A tryptophan on one of the target's strands marked the middle of the binding site, in an aromatic neighborhood that also included several phenylalanines. The target was a GMP phosphodiesterase delta subunit domain-containing protein from Alveolata, and the binder was a 71-residue minibinder. All structures here were model-generated, and all effects on binding were predicted from them rather than measured.

Target sequence: MYPASAKKAAKAPTKGKGNPSSSAPLPEWKHAKAAREGFRINEMKMKNAETGEVLWHCGEWDHRRSETSARIPKAILNCRVVAREISFSSRESMKALRMKQNILFDGDLLEEWCFDFGFVIPGSTNSWEQTIEAAEQSEMIPAETLSGNILIETEFFDGPNLISQSKVRIFYV

Starting binder sequence: MVKKIREKVKTKLTNKDSGDFVRVLRSYEYDPDGDEPEIEFEISFRGDSEEFREIVEELEENIEERLRRLQ

Here is the predicted structure of the unmutated complex.
Amino acid sequence: MYPASAKKAAKAPTKGKGNPSSSAPLPEWKHAKAAREGFRINEMKMKNAETGEVLWHCGEWDHRRSETSARIPKAILNCRVVAREISFSSRESMKALRMKQNILFDGDLLEEWCFDFGFVIPGSTNSWEQTIEAAEQSEMIPAETLSGNILIETEFFDGPNLISQSKVRIFYV
Amino acid sequence: MVKKIREKVKTKLTNKDSGDFVRVLRSYEYDPDGDEPEIEFEISFRGDSEEFREIVEELEENIEERLRRLQ
Repeated sequence: MYPASAKKAAKAPTKGKGNPSSSAPLPEWKHAKAAREGFRINEMKMKNAETGEVLWHCGEWDHRRSETSARIPKAILNCRVVAREISFSSRESMKALRMKQNILFDGDLLEEWCFDFGFVIPGSTNSWEQTIEAAEQSEMIPAETLSGNILIETEFFDGPNLISQSKVRIFYV
Repeated sequence: MVKKIREKVKTKLTNKDSGDFVRVLRSYEYDPDGDEPEIEFEISFRGDSEEFREIVEELEENIEERLRRLQ
């Protein structure tokens, strides 16, 4: 899905977001448990941001699933501007929500993205979109090489606490 | 290679009984090489409950922290 644009040398999280903070945060398993129970991914979309075409869409995510498959038009690999949108709701407040995405090719980490959302208003519904513009000099791996071998791991954290995790295997069609 | 990234957040909270609401629009645009992001915030809210006031106060603290990062 993102591999063509994500395979470039540049990293979105270079703005000082390296690893999730693991230094001595207080363990708050009760809060984390409540936050997980009240967290819901309502919808996810991928779009060609230049044309507005929706290239992939997924409804509500079932947190109990470990992995799912996505069939995405191979044309996404040639898009110069891609937007990805996640709609989520949260019953609990969260002080430092962030999203980490690992793109794996045949088990090897190809790229890591980290985005900070910040404070989540309890009871709110949120739409969070990242629009990523590729540089003019794009290098591409063939879709047939990528298809079935790209796994996208998405994790939501509130500070050190894991709130949601999903794995999506990409097939380019 | 990534030339530019833009993030947009739309947040909505509505009390169905009273019609009280909070809406937040946030956007920022940056490149991955560390230039200062361009930031836009718009907040609309209405409400007078104690719970709603607490939410607004926490939101104000987060906004103030982000605004300091513009310097």

In the starting model, the binder's first strand ran antiparallel to the target strand carrying that tryptophan, Trp128, with backbone hydrogen bonds spanning target residues Thr125 to Ala135. The binder's helix rested against the target loop containing Phe119 and Ile121. Each step made a single replacement in the baseline, meaning the best design up to that point.

## Step 1: methionine 1 to glutamate

Here's the takeaway for changing methionine 1 to glutamate: predicted binding deteriorated. The binder's Met1 sat in a loop just ahead of the first strand and made a backbone hydrogen bond with the target's Ala135. Glu1 kept that bond, but the binder shifted on the target. The added negative charge may have been unwelcome, although the contacts did not establish a cause. Methionine stayed.

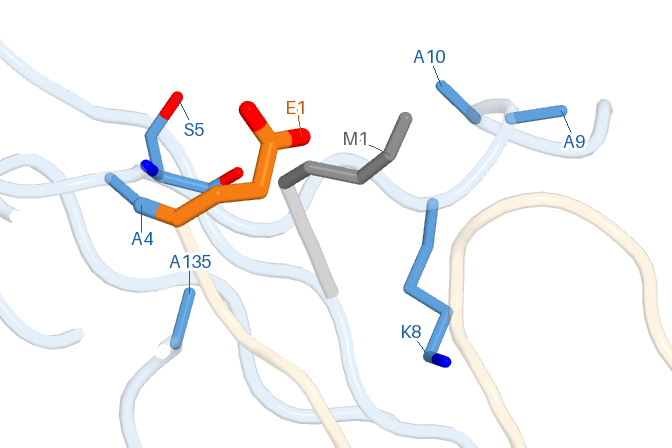
Methionine 1 to glutamate near the target's Ala135 and Lys8, with the old side chain in gray, the new one in orange and target residues in blue. Here and below, any dashes link polar atoms that lie close in one sampled model; the text goes by what most predictions agree on, which may be fewer bonds.

## Step 2: isoleucine 5 to leucine

The modeled complex suggested that changing isoleucine 5 to leucine loosened binding. In the binder's first strand, Ile5 had rested against the target's Trp113, whereas Leu5 met Gln130 and Ile132. The binder moved, its Glu7 left the target's Phe115, and its Glu58 and Asn62 left Phe119. Isoleucine branches right beside the backbone and favors strands, so moving the branch outward may have disturbed both the strand and its fit. Isoleucine was retained.

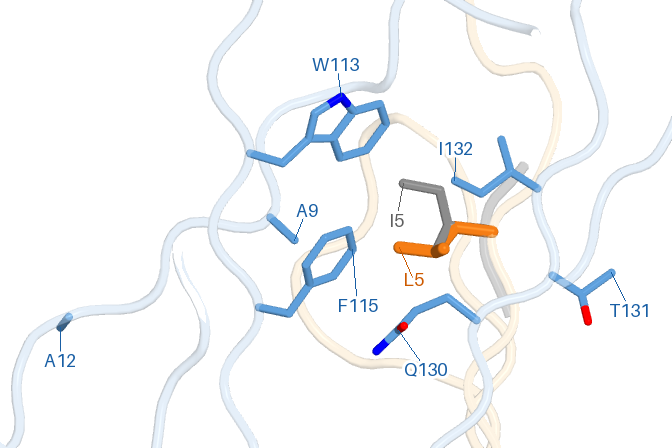
Isoleucine 5 to leucine, with the target's Trp113, Phe115, Gln130 and Ile132.

## Step 3: proline 37 to tyrosine

The thing to know about changing proline 37 to tyrosine is that it weakened the predicted interaction. Neither side chain at this binder loop position made lasting contact with the target. Even so, the binder shifted, and its Glu58 and Asn62 lost their packing against the target's Phe119. Proline restricts the backbone, and its removal may have relaxed a loop that helped position the rest of the fold. The baseline kept Pro37.

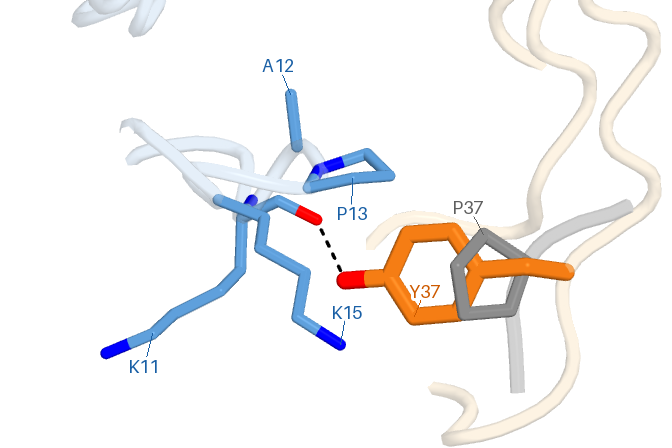
Proline 37 to tyrosine, with the target's Lys11, Ala12, Pro13 and Lys15.

## Step 4: threonine 11 to serine

Relative to the baseline, changing threonine 11 to serine made the design a better binder in the prediction. Thr11, in the binder's first strand, had both hydrogen-bonded to the target's Asn126 and packed against it. Ser11 preserved the hydrogen bond and gave up the packing.

Serine is threonine without its methyl group. A plausible reading is that the hydroxyl did the useful work and the smaller side chain settled more easily beside the asparagine. Ser11 became part of the baseline.

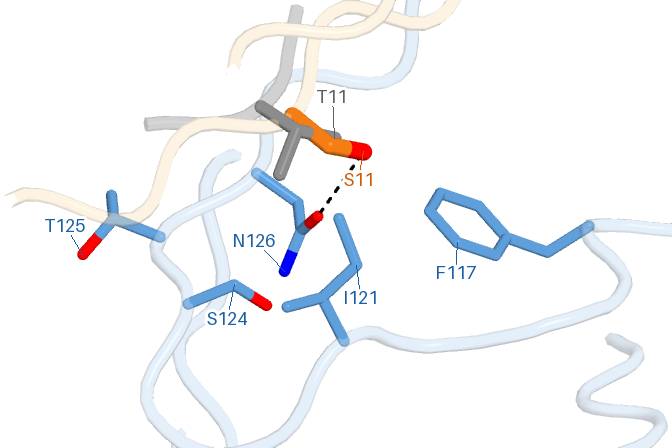
Threonine 11 to serine, with the target's Asn126, Thr125, Phe117 and Ile121.

## Step 5: lysine 12 to alanine

For lysine 12 to alanine, the takeaway was that predicted binding deteriorated sharply. The binder's Lys12 had made a backbone hydrogen bond with the target's Thr125, at one end of the paired strands. Ala12 only grazed Ser124 and Thr125. Farther along, the binder's Glu7 lost its hydrogen bond to the target's Trp128 and its packing against Gln130, while the binder's Lys3 came away from Ala135.

Alanine has the same backbone groups as lysine, so the effect was probably indirect. Its preference for helices over strands may have let the pairing fray. Lysine remained.

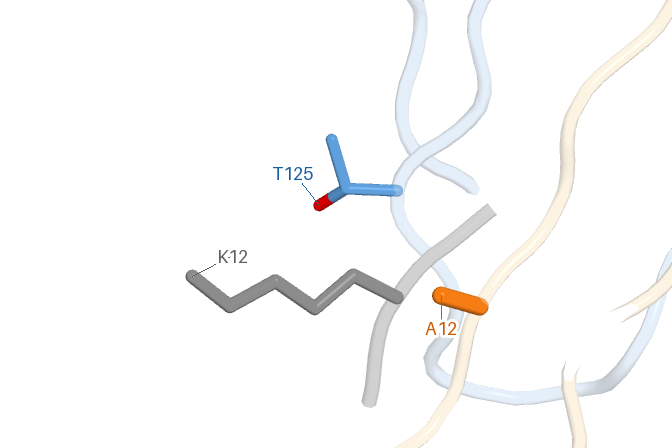
Lysine 12 to alanine beside the target's Thr125.

## Step 6: valine 9 to isoleucine

The model suggested that changing valine 9 to isoleucine tightened binding over the baseline. Val9 projected from the binder's first strand onto the target's Phe117 and Trp128, and Ile9 engaged the same rings. Isoleucine keeps valine's strand-friendly branching and adds one carbon, which probably filled the space against those aromatic surfaces more completely.

The gain came even though the binder's Glu7 stopped packing against the target's Gln130 and its Ile55 left Pro122. Ile9 was carried forward alongside Ser11.

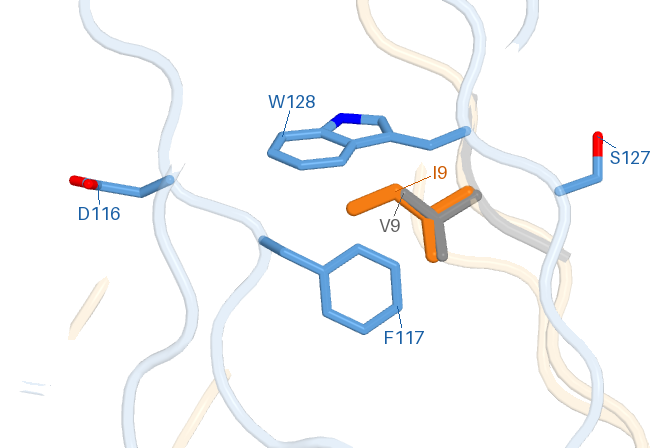
Valine 9 to isoleucine, with the target's Phe117 and Trp128.

## Step 7: lysine 4 to histidine

What mattered about changing lysine 4 to histidine was that it left the predicted interaction essentially alone. Both residues in the binder's first strand engaged the target's Glu133 through a backbone hydrogen bond, which would explain why a shorter, mostly uncharged side chain served equally well. Nearby, the binder's Glu7 traded packing against the target's Phe115 for Gln130. With no clear gain, Lys4 stayed.

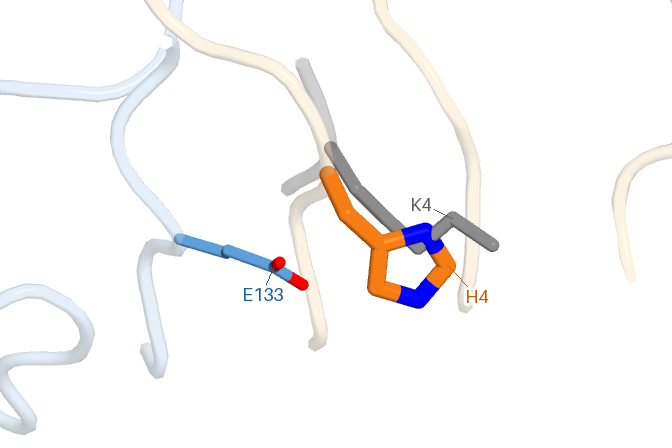
Lysine 4 to histidine beside the target's Glu133.

## Step 8: lysine 12 to alanine, with Ile9 present

Compared with the baseline, which now included Ile9, changing lysine 12 to alanine made the design a far poorer predicted binder. Where the binder's Lys12 had paired with the backbone of the target's Thr125, the alanine variant yielded no reliable placement, so its contacts could not be read. Isoleucine at position 9 evidently did not compensate, and the replacement was again dropped.

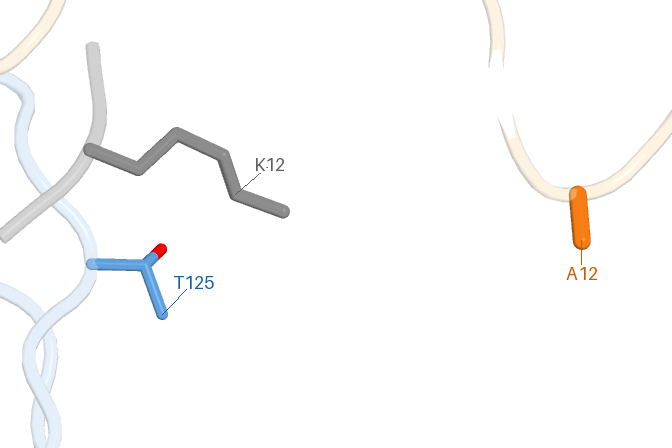
Lysine 12 to alanine beside the target's Thr125, with the variant laid onto the earlier design's pose.

## Step 9: lysine 3 to histidine

The takeaway for lysine 3 to histidine was that predicted binding held steady. Lys3, at the start of the binder's first strand, had made a backbone hydrogen bond and a salt bridge with the target's Glu133, and had packed against Glu133 and Ala135. His3 kept everything except the salt bridge. That charge pair therefore seemed to add little, as often happens where water competes for charged groups. The baseline was unchanged.

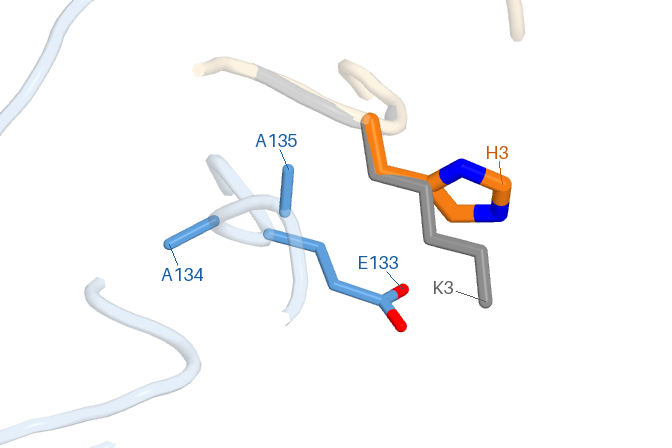
Lysine 3 to histidine, with the target's Glu133, Ala134 and Ala135.

## Step 10: isoleucine 5 to leucine, with Ile9 and Ser11 present

Modeling suggested that changing isoleucine 5 to leucine greatly loosened binding against this baseline. The binder's Ile5 now only brushed the target's Trp113, Phe115 and Thr131, yet with Leu5 the complex could not be modeled with confidence. Such sensitivity at a lightly contacting position fitted the idea that isoleucine helped hold the strand in shape. Ile5 was kept.

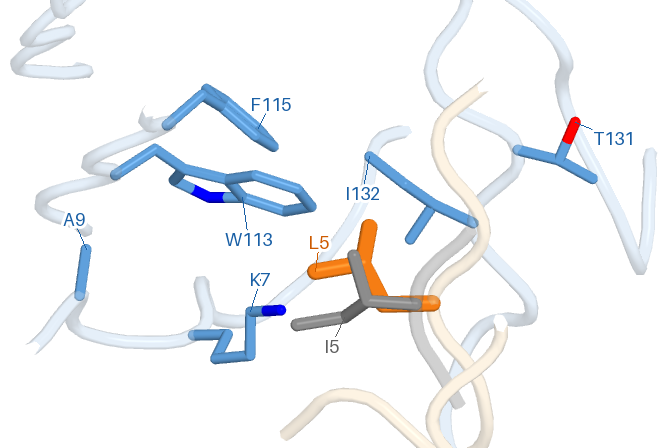
Isoleucine 5 to leucine, with the target's Trp113, Phe115, Thr131 and Ile132.

## Step 11: arginine 6 to asparagine

The thing to know about changing arginine 6 to asparagine is that the computed interaction weakened. Arg6, in the binder's first strand, had packed against the target's Thr131 and bonded to its backbone. Asn6 kept the backbone bond but exchanged the packing for another hydrogen bond to Thr131.

The binder shifted. Its Lys4 gained packing against the target's Phe115, and its Ile5 reached Val81 and the backbone of Thr131. However, the backbone bonds from binder Met1 to target Ala135 and from binder Lys4 to target Glu133 disappeared, as did the packing of binder Lys3 against Ala135. Asparagine is short and a poor strand former, so it may have disrupted the original pairing. Arginine stayed.

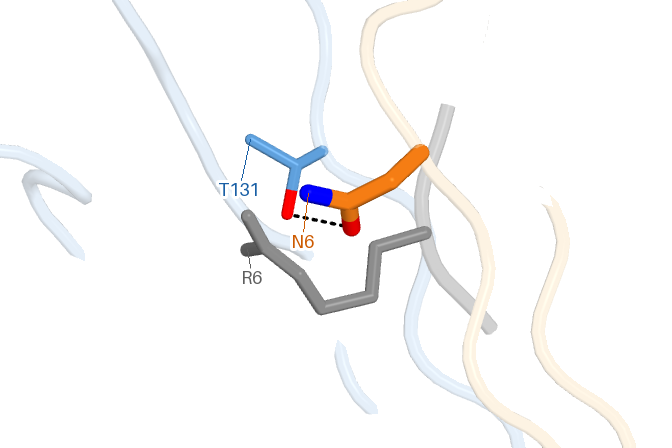
Arginine 6 to asparagine beside the target's Thr131.

## Step 12: isoleucine 9 to arginine

Relative to the baseline, changing isoleucine 9 to arginine made the design a much poorer binder in the model. Like Ile9, the binder's Arg9 lay against the target's Phe117 and Trp128, and it added hydrogen bonds to the backbone of Asp116 and Phe117. The binder moved, bringing its Arg26 onto the target's Phe117 and its Glu7 onto Gln130.

The helix lost ground, however: binder residues Glu58, Asn62 and Arg66 gave up their respective contacts with the target's Lys95, Gly118 and Asp116. Fitting a long, charged side chain into this hydrophobic spot probably cost more than the new bonds returned. Ile9 remained.

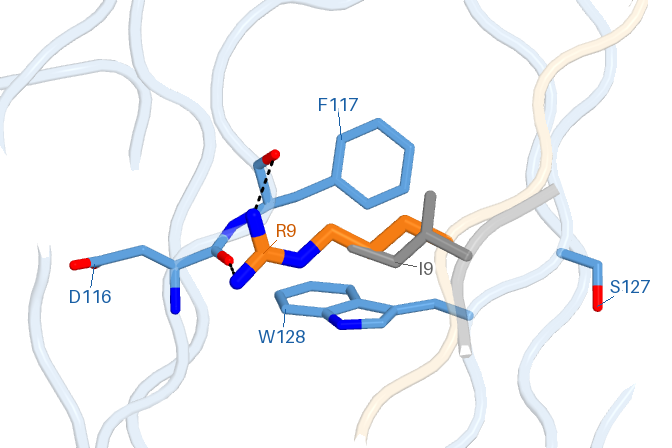
Isoleucine 9 to arginine, with the target's Asp116, Phe117 and Trp128.

## Step 13: glutamate 54 to isoleucine

Here's the takeaway for changing glutamate 54 to isoleucine: predicted binding deteriorated markedly. Neither residue at this position in the binder's helix had a persistent target contact. The binder nonetheless shifted, and its Glu7 moved from the target's Phe115 to Gln130. That exchange had also occurred harmlessly in step 7, so the contacts did not explain the loss. A branched hydrophobic side chain may have suited this part of the helix poorly. The replacement was discarded.

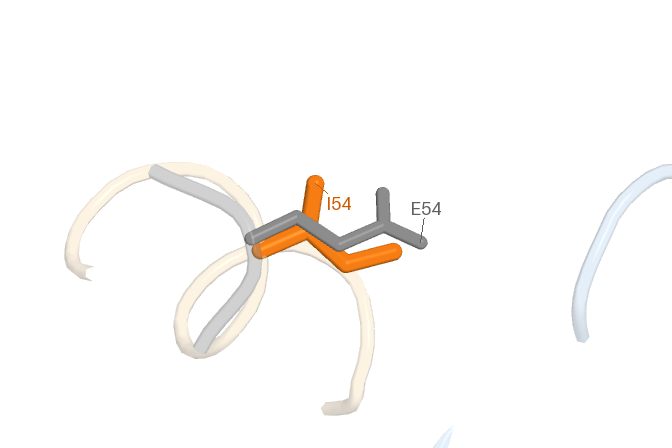
Glutamate 54 to isoleucine, with the old binder laid onto the new pose and no target residue close enough to be drawn.

## Step 14: glutamate 54 to arginine

The modeled complex suggested that changing glutamate 54 to arginine did not appreciably change binding. The binder's Arg54 likewise made no lasting target contact, while its Glu7 picked up packing against the target's Gln130. Since reversing the charge was tolerated, the trouble with isoleucine probably lay in its shape or hydrophobicity. Glutamate and arginine are both polar and comfortable in helices. Glu54 stayed.

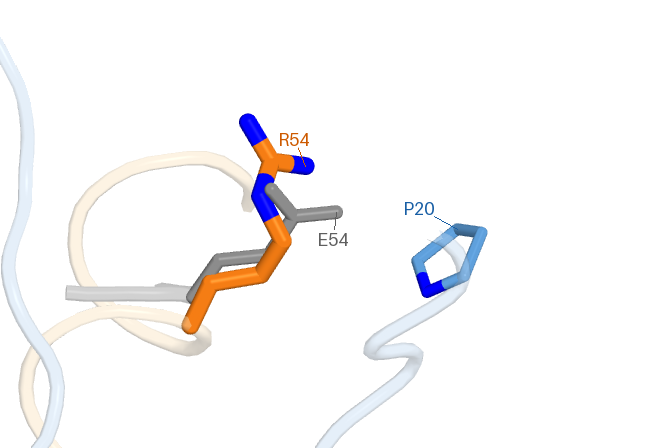
Glutamate 54 to arginine, with the target's Pro20.

## Step 15: glutamate 61 to threonine

The point about changing glutamate 61 to threonine was that it left the predicted interaction much as it was. This position in the binder's helix had no regular contact with the target before or after. It apparently could accept a smaller, neutral polar side chain, but the change offered no advantage and was not adopted.

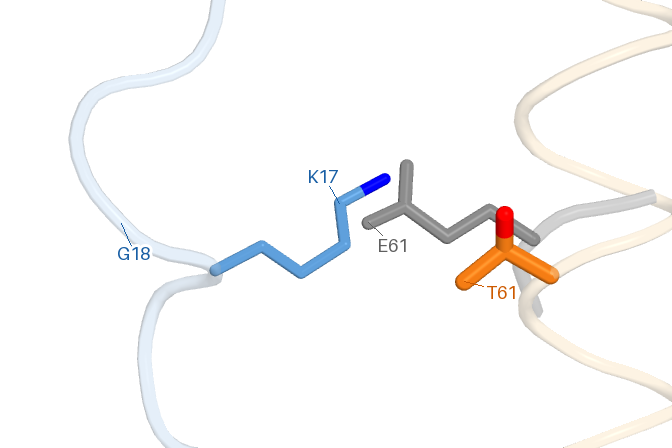
Glutamate 61 to threonine, with the target's Lys17 and Gly18.

## Step 16: lysine 4 to arginine

Against the baseline, changing lysine 4 to arginine produced an equivalent binder in the prediction. The binder's Arg4 maintained the backbone hydrogen bond with the target's Glu133, just as lysine and histidine had. Their similar performance suggested that this position contributed mainly through its backbone. Lysine was retained.

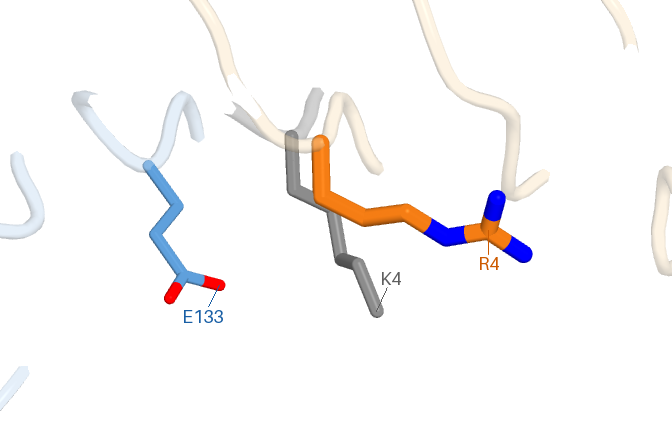
Lysine 4 to arginine beside the target's Glu133.

## Step 17: leucine 59 to serine

For leucine 59 to serine, the takeaway was that predicted binding deteriorated severely. Leu59 extended from the binder's helix to pack against the target's Phe119. With serine, no dependable binding arrangement emerged. A small hydroxyl side chain offers little surface to an aromatic ring, so the replacement probably removed a hydrophobic anchor. Leu59 stayed.

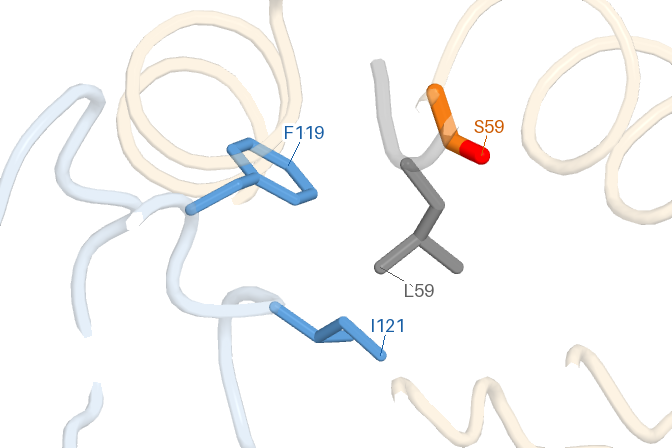
Leucine 59 to serine near the target's Phe119 and Ile121, with the variant laid onto the earlier design's pose.

## Step 18: leucine 59 to glutamine

The model suggested that changing leucine 59 to glutamine loosened binding drastically. Again, a baseline in which the binder's Leu59 lay against the target's Phe119 gave way to a complex too uncertain to interpret. Glutamine is closer to leucine in size and suits helices, so the two variants together pointed to a need for nonpolar character, whether for the interface or for the binder's own fold. Leucine was kept.

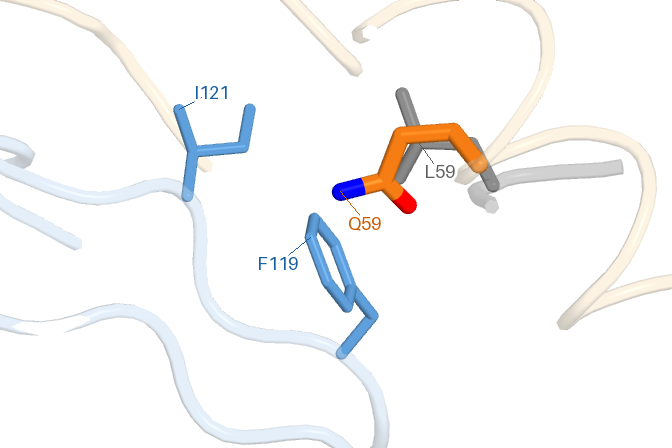
Leucine 59 to glutamine, with the target's Phe119 and Ile121.

## What the predictions favored

The best design overall carried two replacements, threonine 11 to serine and valine 9 to isoleucine. It was predicted to bind far better than the starting design, and its interface was modeled with confidence.

Final binder sequence: MVKKIREKIKSKLTNKDSGDFVRVLRSYEYDPDGDEPEIEFEISFRGDSEEFREIVEELEENIEERLRRLQ

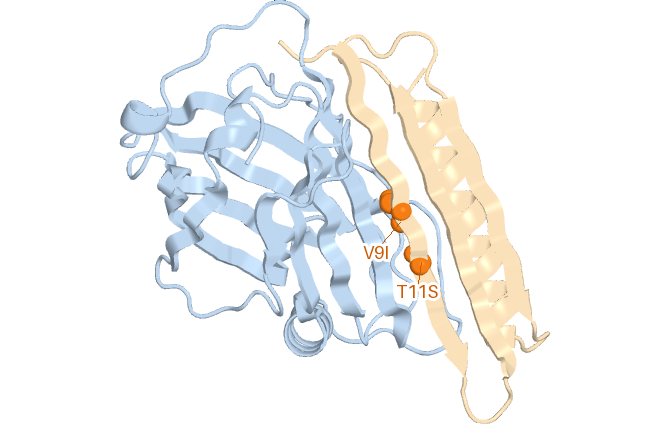
The whole final complex, with the target in pale blue, the binder in pale orange and the changed side chains, Ile9 and Ser11, as orange spheres.

The predictions favored a binder that paired a strand with the target from Thr125 to Ala135 and covered the neighboring hydrophobic surface. On that binder strand, position 9 did best with isoleucine against the target's Phe117 and Trp128, and position 11 with a small hydroxyl beside Asn126. Binder residues Ile5, Arg6 and Lys12 were worth preserving, probably to support the pairing. The binder's Val2, against the target's Trp113 and Ile132, and Leu13, against Ile121, added packing but were never varied.

On the binder's helix, the models favored nonpolar Leu59 against the target's Phe119. They also showed untested salt bridges from binder Glu58 to target Lys95 and from binder Arg69 to target Asp116. Binder positions 3, 4, 54 and 61 tolerated the polar alternatives tried.

The predictions argued against arginine at binder position 9, polar residues at 59, and leucine, asparagine and alanine at 5, 6 and 12, respectively. They also disfavored glutamate at 1, tyrosine at 37 and isoleucine at 54. Extra hydrogen bonds did not make up for a disturbed fit, and the modeled gains came from small adjustments to side chains already facing the target.